The surface that this nanobody covered was a helical face of the DUF7347 domain-containing protein from Acidianus. One part of it was formed by the target's Asp25, Arg28 and Ile29, the other by a stretch carrying Lys63, Tyr66, His67, Lys69, Ile70 and Glu72, so that charged side chains lay among aromatic and aliphatic ones. Nothing described here was measured: every structure and every effect on binding was computed.

Target sequence: MYENVMKSLVKENGFKEYSRDLLMDLNRIIKDKTRKNILIYLKNKGKAAYSEILRDMKLSTGKLNYHLKILELLIEKEGEYYKLNEKGNNSLV

Starting nanobody sequence: QVQLVESGGGLVQVGGSLRLSCVVSGSDIAGGIMGWYRQAPGKRREMVADILPLGRTSYAGSVKGRFTISRDNAKKTSYLQMNNVKPEDTGVYYCRLEDEESYWGQGTQVTVSS

Modelled complex:
């Protein structure tokens, strides 16, 4: 868990150095089952609209809004679609 | 039961400052999003500011640069520092705790007088 997140960020760290606080924050984000499932969903789909995530993950708007706000470090918005950013893709390894 | 209690509201002069507090009982706040919303008479409740568990903040454009949201997880408290207040800031200010559920306080009145 923690070590896997560290290995992923160290591999990317050939260009940047991540703080211990950032690594602890990423770990807390990905430990939640719903957030992990959203990240996996986005990785498998490439990108998805809000309504697709709501429907396919069977979430209420309140729950999805909450989790997407927490995931802001690991996702980005391209037009109306959500997708993993570089950190998000690396967090699933 | 999760309960949120706002305090610190009152009368403040234009250009003045006021600090609102929101104390949460019945839950810790570490994993939740804390927010402040306001409602003026005859208007919809609007987001003023929020702060994520990791400390990232967002503000309504009308308050950016004047208001500051903060949190103290150990005290289960969120704060809204209101500086350089304007008449448009008058309203009832509500605290919100959001995790998979959403919890609201009772509101505290802020009245900006000239």
């Amino acid at each position: 868990m923690y070590e896997n997140v560290m290995k992923s960020l160290v591999k990317e760290n050939g260009f940047k150095e991540y703080s211990r606080d950032l690594l602890m924050d990423l770990n807390r984000i990905i430990k939640d089952k719903t957030r992990k499932n959203i990240l996996i969903y986005l990785k498998n789909k490439g990108k998805a609209a809000y309504s697709e995530i709501l429907r396919d993950m069977k979430l209420s708007t309140g729950k999805l809004n909450y989790h997407l706000k927490i995931l802001e470090l690991l996702i980005e918005k391209e037009g109306e679609y959500y997708k993993l950013n570089e950190k998000g893709n690396n967090s699933l390894v | 039961q999760v309960q949120l209690v706002e305090s610190g509201g009152g009368l403040v002069q234009v250009g003045g400052s006021l600090r609102l507090s929101c104390v949460v009982s019945g839950s810790d706040i570490a994993g939740g999003i804390m927010g402040w919303y306001r409602q003026a008479p005859g208007k919809r409740r609007e987001m003023v500011a929020d702060i994520l568990p990791l400390g990232r903040t967002s503000y309504a454009g009308s308050v950016k640069g004047r208001f500051t949201i903060s949190r103290d997880n150990a005290k289960k408290t969120s704060y809204l520092q209101m500086n350089n207040v304007k008449p448009e800031d008058t309203g009832v200010y509500y605290c919100r705790l959001e995790d998979e559920e959403s919890y609201w306080g009772q509101g505290t009145q802020v009245t900006v007088s000239s």

Residues are numbered sequentially along each chain, without an antibody numbering scheme. In the starting model, the binder's CDR1 met the target's Tyr66, Lys69 and Ile70, its CDR2 spanned from Asp25 and Ile29 to Glu72, and its CDR3 lay against Lys63, Tyr66, His67 and Lys69. Each trial made one change to the current lead, meaning the best design so far, and was judged against it.

The first trial changed the binder's Glu100, in CDR3, to Gln, and was predicted to weaken binding. The glutamate had rested against the target's Lys63, Tyr66 and His67 and formed a hydrogen bond with His67, though it also lay near the like charge of Asp32. Glutamine kept the shape and removed the charge, but the variant could not be placed reliably on the target. The carboxylate may have been worth more beside Lys63 and His67 than it cost near Asp32.

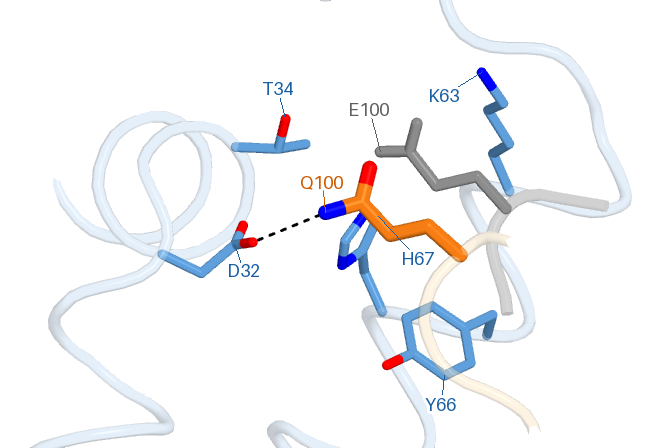
Glu100 to Gln near the target's Asp32, Lys63, Tyr66 and His67, with the old side chain in gray, the new one in orange and target residues in blue. Only one of the repeated predictions is pictured each time, with dashes for its possible hydrogen bonds; the text follows the consensus of the predictions, so the two can differ.

Changing Ile33 to Arg in CDR1 was also predicted to weaken binding. Isoleucine had made nonpolar contact with the target's Tyr66, Lys69 and Ile70, whereas arginine left no dependable model of the complex. A long, positive side chain was plausibly a poor fit for a greasy spot bordered by a lysine.

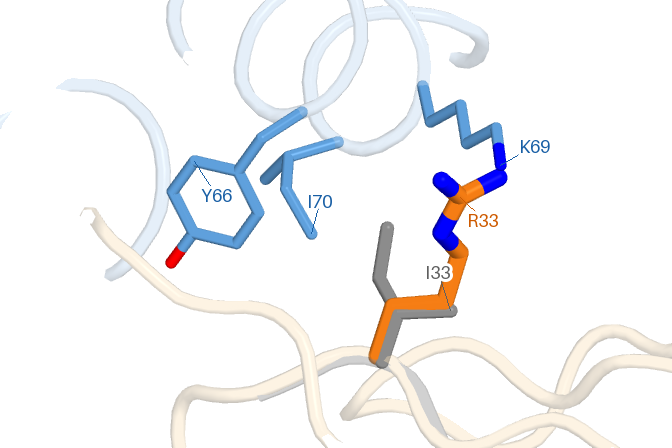
Ile33 to Arg, laid onto the earlier design's pose, with the target's Tyr66, Lys69 and Ile70.

The next trial took Glu100 to Lys, and weaker binding was predicted. No convincing bound arrangement emerged. Reversing the charge might have suited the target's Asp32, but it would also have set a cation beside Lys63 and removed the acceptor of the hydrogen bond from His67.

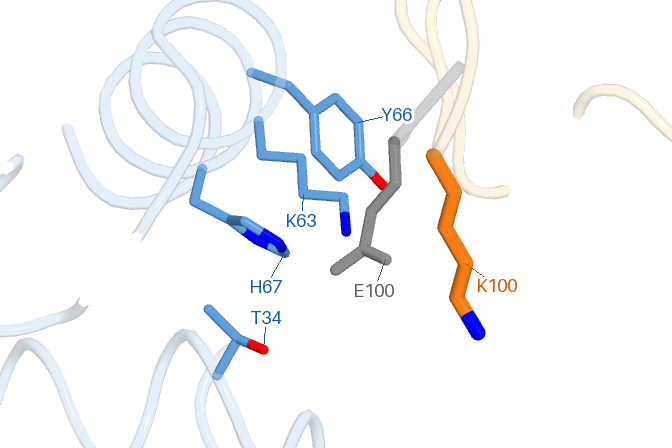
Glu100 to Lys, laid onto the earlier design's pose, with the target's Thr34, Lys63, Tyr66 and His67.

In CDR2, Arg56 to Pro was predicted to weaken binding. The arginine had lain against the target's Glu72 and formed a salt bridge with it. Proline could offer neither reach nor charge and would have constrained the backbone, any of which might explain why the variant's position on the target was uncertain.

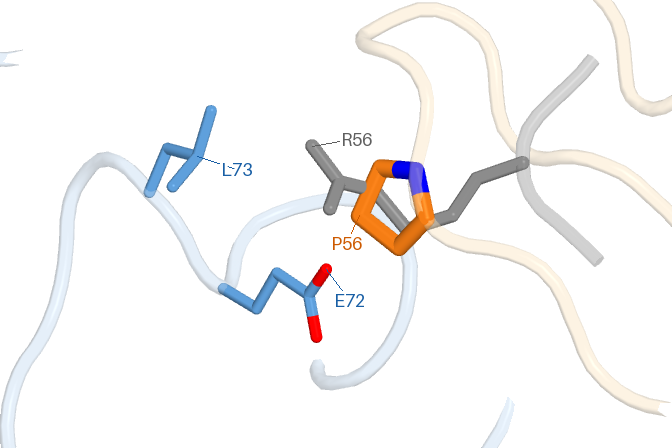
Arg56 to Pro, shown with the target's Glu72 and Leu73.

Shortening Glu98 to Asp in CDR3 was predicted to weaken binding as well. Glutamate had touched the target's Tyr66 while pairing with Lys69. Aspartate preserved the charge, yet gave no trustworthy complex, which suggested that the extra methylene was needed to bring the carboxylate to the lysine.

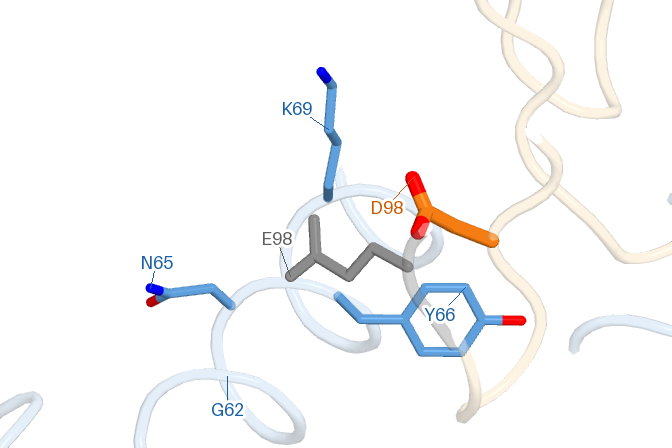
Glu98 to Asp, shown with the target's Gly62, Asn65, Tyr66 and Lys69.

At the neighboring position, Asp99 to Trp brought a prediction of weaker binding. The aspartate had leaned on the target's Tyr66. An indole can in principle stack on a tyrosine, but this variant found no well-defined placement, perhaps because the loop could not accommodate so large and rigid a group.

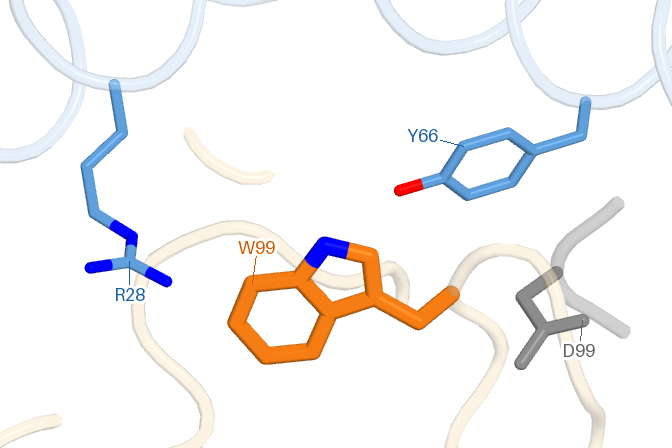
Asp99 to Trp, shown with the target's Arg28 and Tyr66.

Replacing Pro53 with Met in CDR2 was predicted to weaken binding. Proline had sat against the target's Ile70, and with methionine the complex could not be modelled with confidence. Since both side chains are nonpolar, the difference may have lain in proline's compactness or in its hold on the shape of the loop.

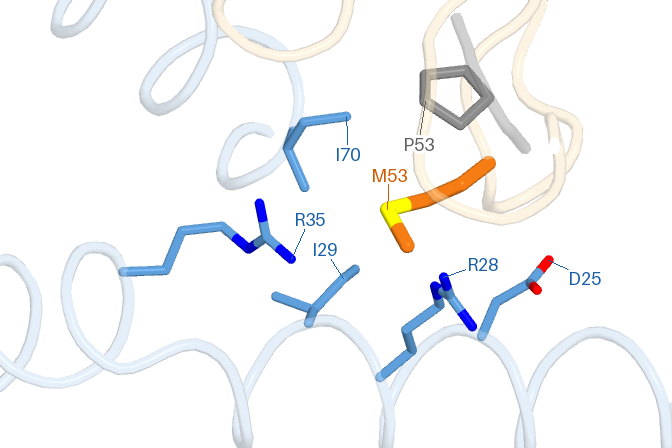
Pro53 to Met, shown with the target's Asp25, Arg28, Ile29, Arg35 and Ile70.

For Leu52 to Trp, also in CDR2, the prediction was weaker binding. Leucine had been in contact with the target's Glu72, while the tryptophan variant lacked a reliable bound structure. The double ring may have been too bulky for the space.

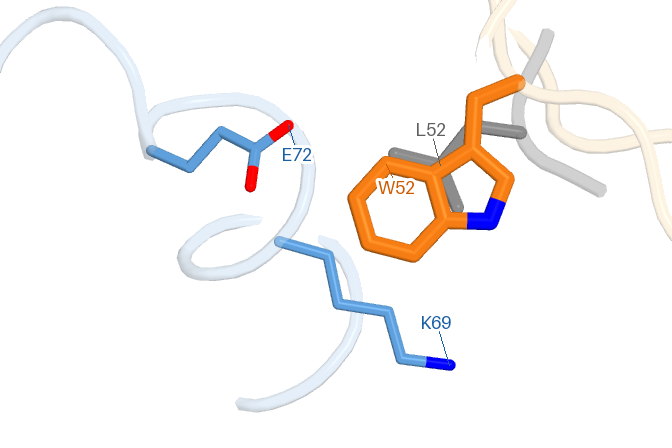
Leu52 to Trp, shown with the target's Lys69 and Glu72.

Leu52 to His was predicted to strengthen binding, and the variant became the current lead. Histidine kept the contact with the target's Glu72, reached Ile70, and formed hydrogen bonds to the backbone of Lys69 and Ile70, although the binder's Ile33 lost touch with Tyr66. A modest ring with polar nitrogens apparently suited this site, offering hydrogen bonds that leucine could not make without the bulk of tryptophan.

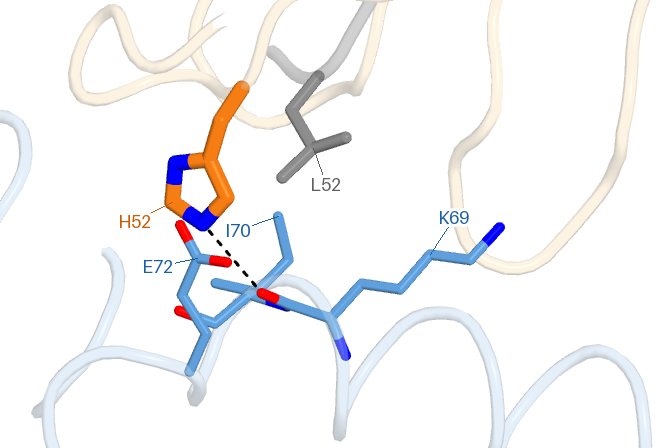
Leu52 to His, shown with the target's Lys69, Ile70 and Glu72.

Gly55 to Lys, in CDR2, was predicted to leave binding about the same, and the change was not kept. Neither residue made a lasting contact with the target, so the added charge had no evident partner.

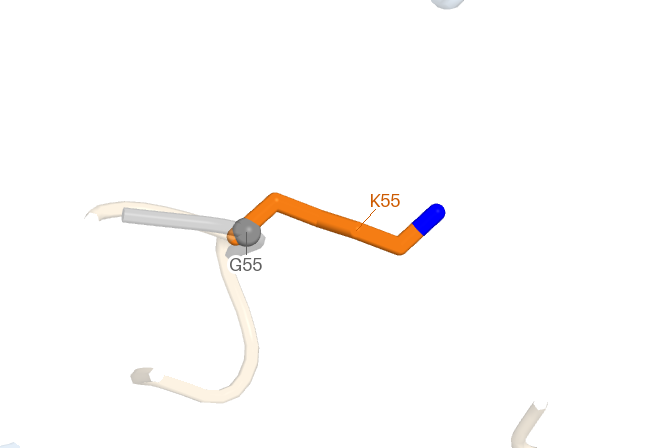
Gly55 to Lys, with no target residue close enough to be drawn.

In CDR1, Gly31 to Asp was predicted to strengthen binding, and it joined His52 in the current lead. Glycine had contributed only a backbone hydrogen bond to the target's Tyr66. Aspartate preserved that bond and added a salt bridge with Arg28. The gain most likely came from engaging a nearby charge without giving up what the backbone already did.

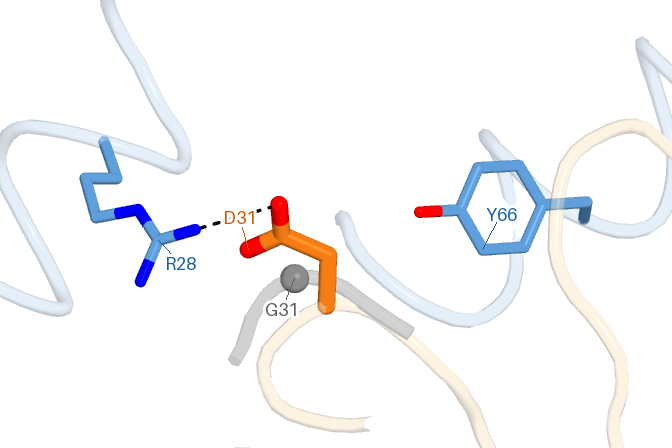
Gly31 to Asp, shown with the target's Arg28 and Tyr66.

Glu100 to Gln was tried on this new background and was predicted to weaken binding. This time the contacts could be compared: glutamine stayed against the target's Tyr66 and His67 but lost the contact with Lys63 and the hydrogen bond to His67. Elsewhere in the binder's loop, Glu98 came into contact with Tyr66 and Asp99 drew away from it. The neutral amide seemed to hold this patch less well than the carboxylate.

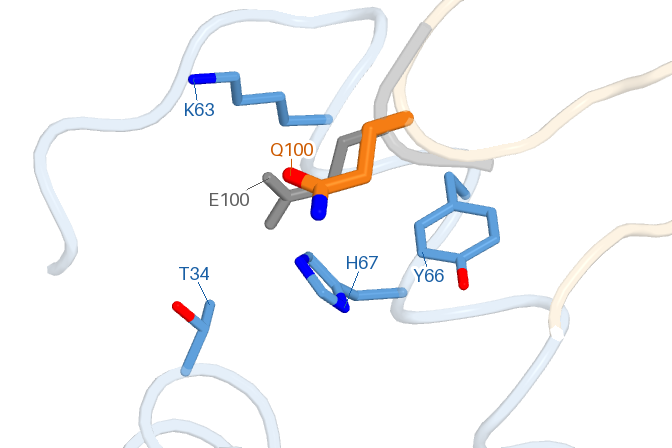
Glu100 to Gln, shown with the target's Thr34, Lys63, Tyr66 and His67.

With Glu100 to Asp, binding was again predicted to weaken. Aspartate retained the contact with the target's Lys63 and the hydrogen bond to His67, but no longer packed against Tyr66 or His67. The binder's Glu98 gained contact with Tyr66, and His52 lost contact with Glu72. Charge alone thus appeared insufficient, and glutamate's length probably let it lie along the rings as well.

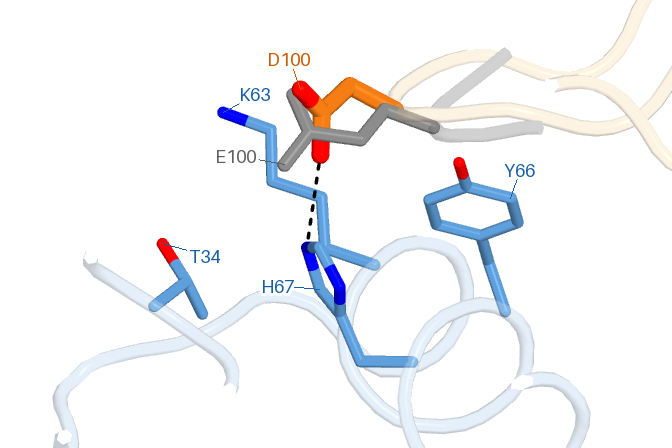
Glu100 to Asp, shown with the target's Thr34, Lys63, Tyr66 and His67.

The change of Leu54 to Met in CDR2 was predicted to strengthen binding and was carried into the current lead. Both residues lay against the target's Asp25 and Ile29. Meanwhile the binder's His52 gave up its backbone hydrogen bonds and its contact with Ile70, settling against Lys69, and Glu98 gained contact with Tyr66. These shifts did not clearly explain the gain, though the flexible, unbranched methionine may have fitted the same surface more closely.

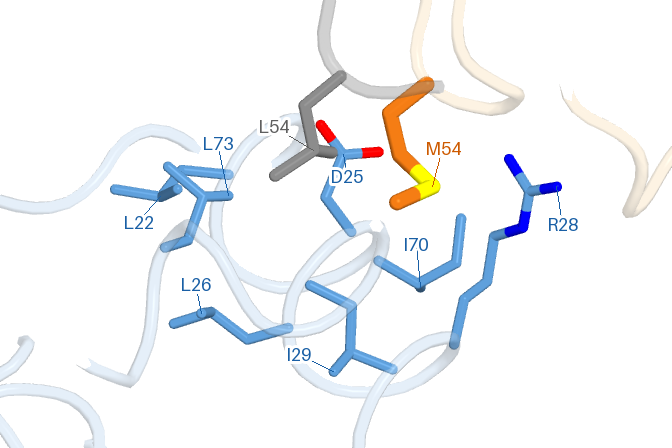
Leu54 to Met, shown with the target's Leu22, Asp25, Leu26, Arg28, Ile29, Ile70 and Leu73.

Made in the presence of Met54, Glu100 to Gln was once more predicted to weaken binding. Here glutamine reproduced glutamate's contacts with the target's Lys63, Tyr66 and His67, including the hydrogen bond, and the only visible loss was the contact between the binder's Asp99 and Tyr66. With the geometry so similar, the missing negative charge near Lys63 was a reasonable suspect.

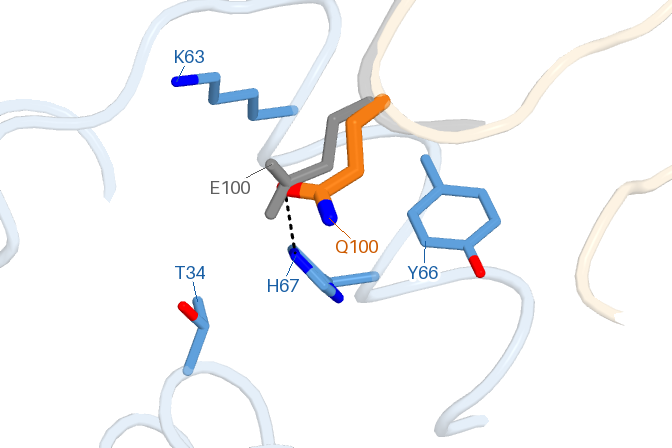
Glu100 to Gln, shown with the target's Thr34, Lys63, Tyr66 and His67.

Asp99 to Met made essentially no difference to predicted binding and was not adopted. Methionine touched the target's Tyr66 as aspartate had. The position therefore seemed not to need a charge, and the earlier result with tryptophan, though obtained on another background, more likely reflected size or rigidity.

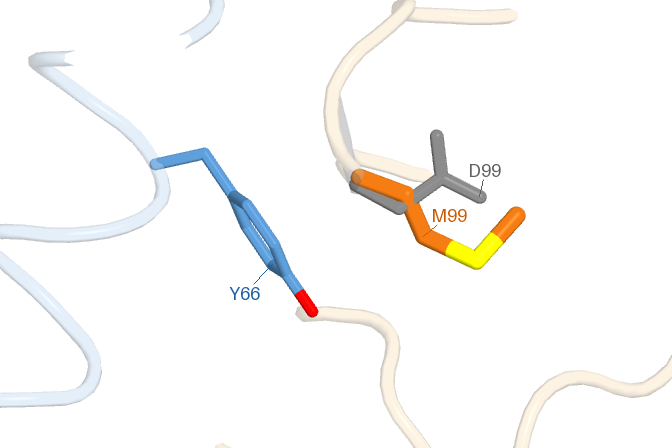
Asp99 to Met, shown with the target's Tyr66.

Arg56 to His was predicted to weaken binding. Histidine touched the target's Leu73 but lost both the packing and the salt bridge that arginine had made with Glu72. Shorter and mostly uncharged at neutral pH, it pointed, like proline, to the value of a long, positive side chain here.

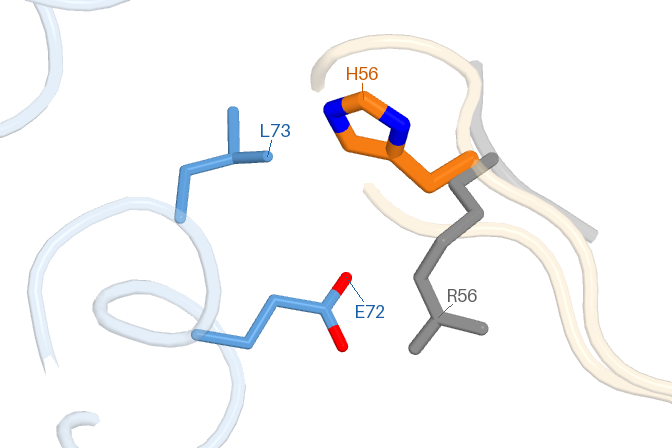
Arg56 to His, shown with the target's Glu72 and Leu73.

The best design overall combined Gly31 to Asp, Leu52 to His and Leu54 to Met. It was predicted to bind far more strongly than the starting nanobody, although its modelled interface was only moderately certain.

Final nanobody sequence: QVQLVESGGGLVQVGGSLRLSCVVSGSDIADGIMGWYRQAPGKRREMVADIHPMGRTSYAGSVKGRFTISRDNAKKTSYLQMNNVKPEDTGVYYCRLEDEESYWGQGTQVTVSS

In this model the binder's His52 lay against the target's Lys69 and formed a hydrogen bond with Glu72, so its ability to make polar contacts may have mattered more than any one partner. The backbone of the binder's Ala30 also formed a hydrogen bond with Arg28. The binder's Arg96 remained near the like charge of Lys69, a possible repulsion that no trial examined.

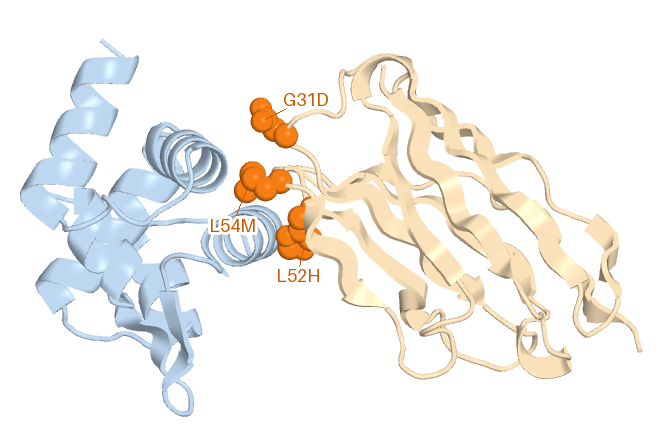
The whole final complex, with the target in pale blue, the binder in pale orange and the side chains that differ from the start as orange spheres.

Taken together, the predictions favored a binder that answered the target's charges with side chains of suitable reach: Asp31 for the target's Arg28, Arg56 for Glu72, Glu98 for Lys69, and Glu100 for the patch of Lys63, Tyr66 and His67. Between these, they favored nonpolar Ile33 and Pro53 against the target's Ile70, flexible Met54 against Asp25 and Ile29, and a compact, hydrogen-bonding His52 beside Lys69 and Glu72. Binder positions 55 and 99 accepted lysine and methionine, respectively, without benefit. The predictions argued against shortening either glutamate, neutralizing or reversing the charge at 100, giving up the arginine at 56, placing arginine at 33 or methionine at 53, and introducing a bulky tryptophan at 52 or 99.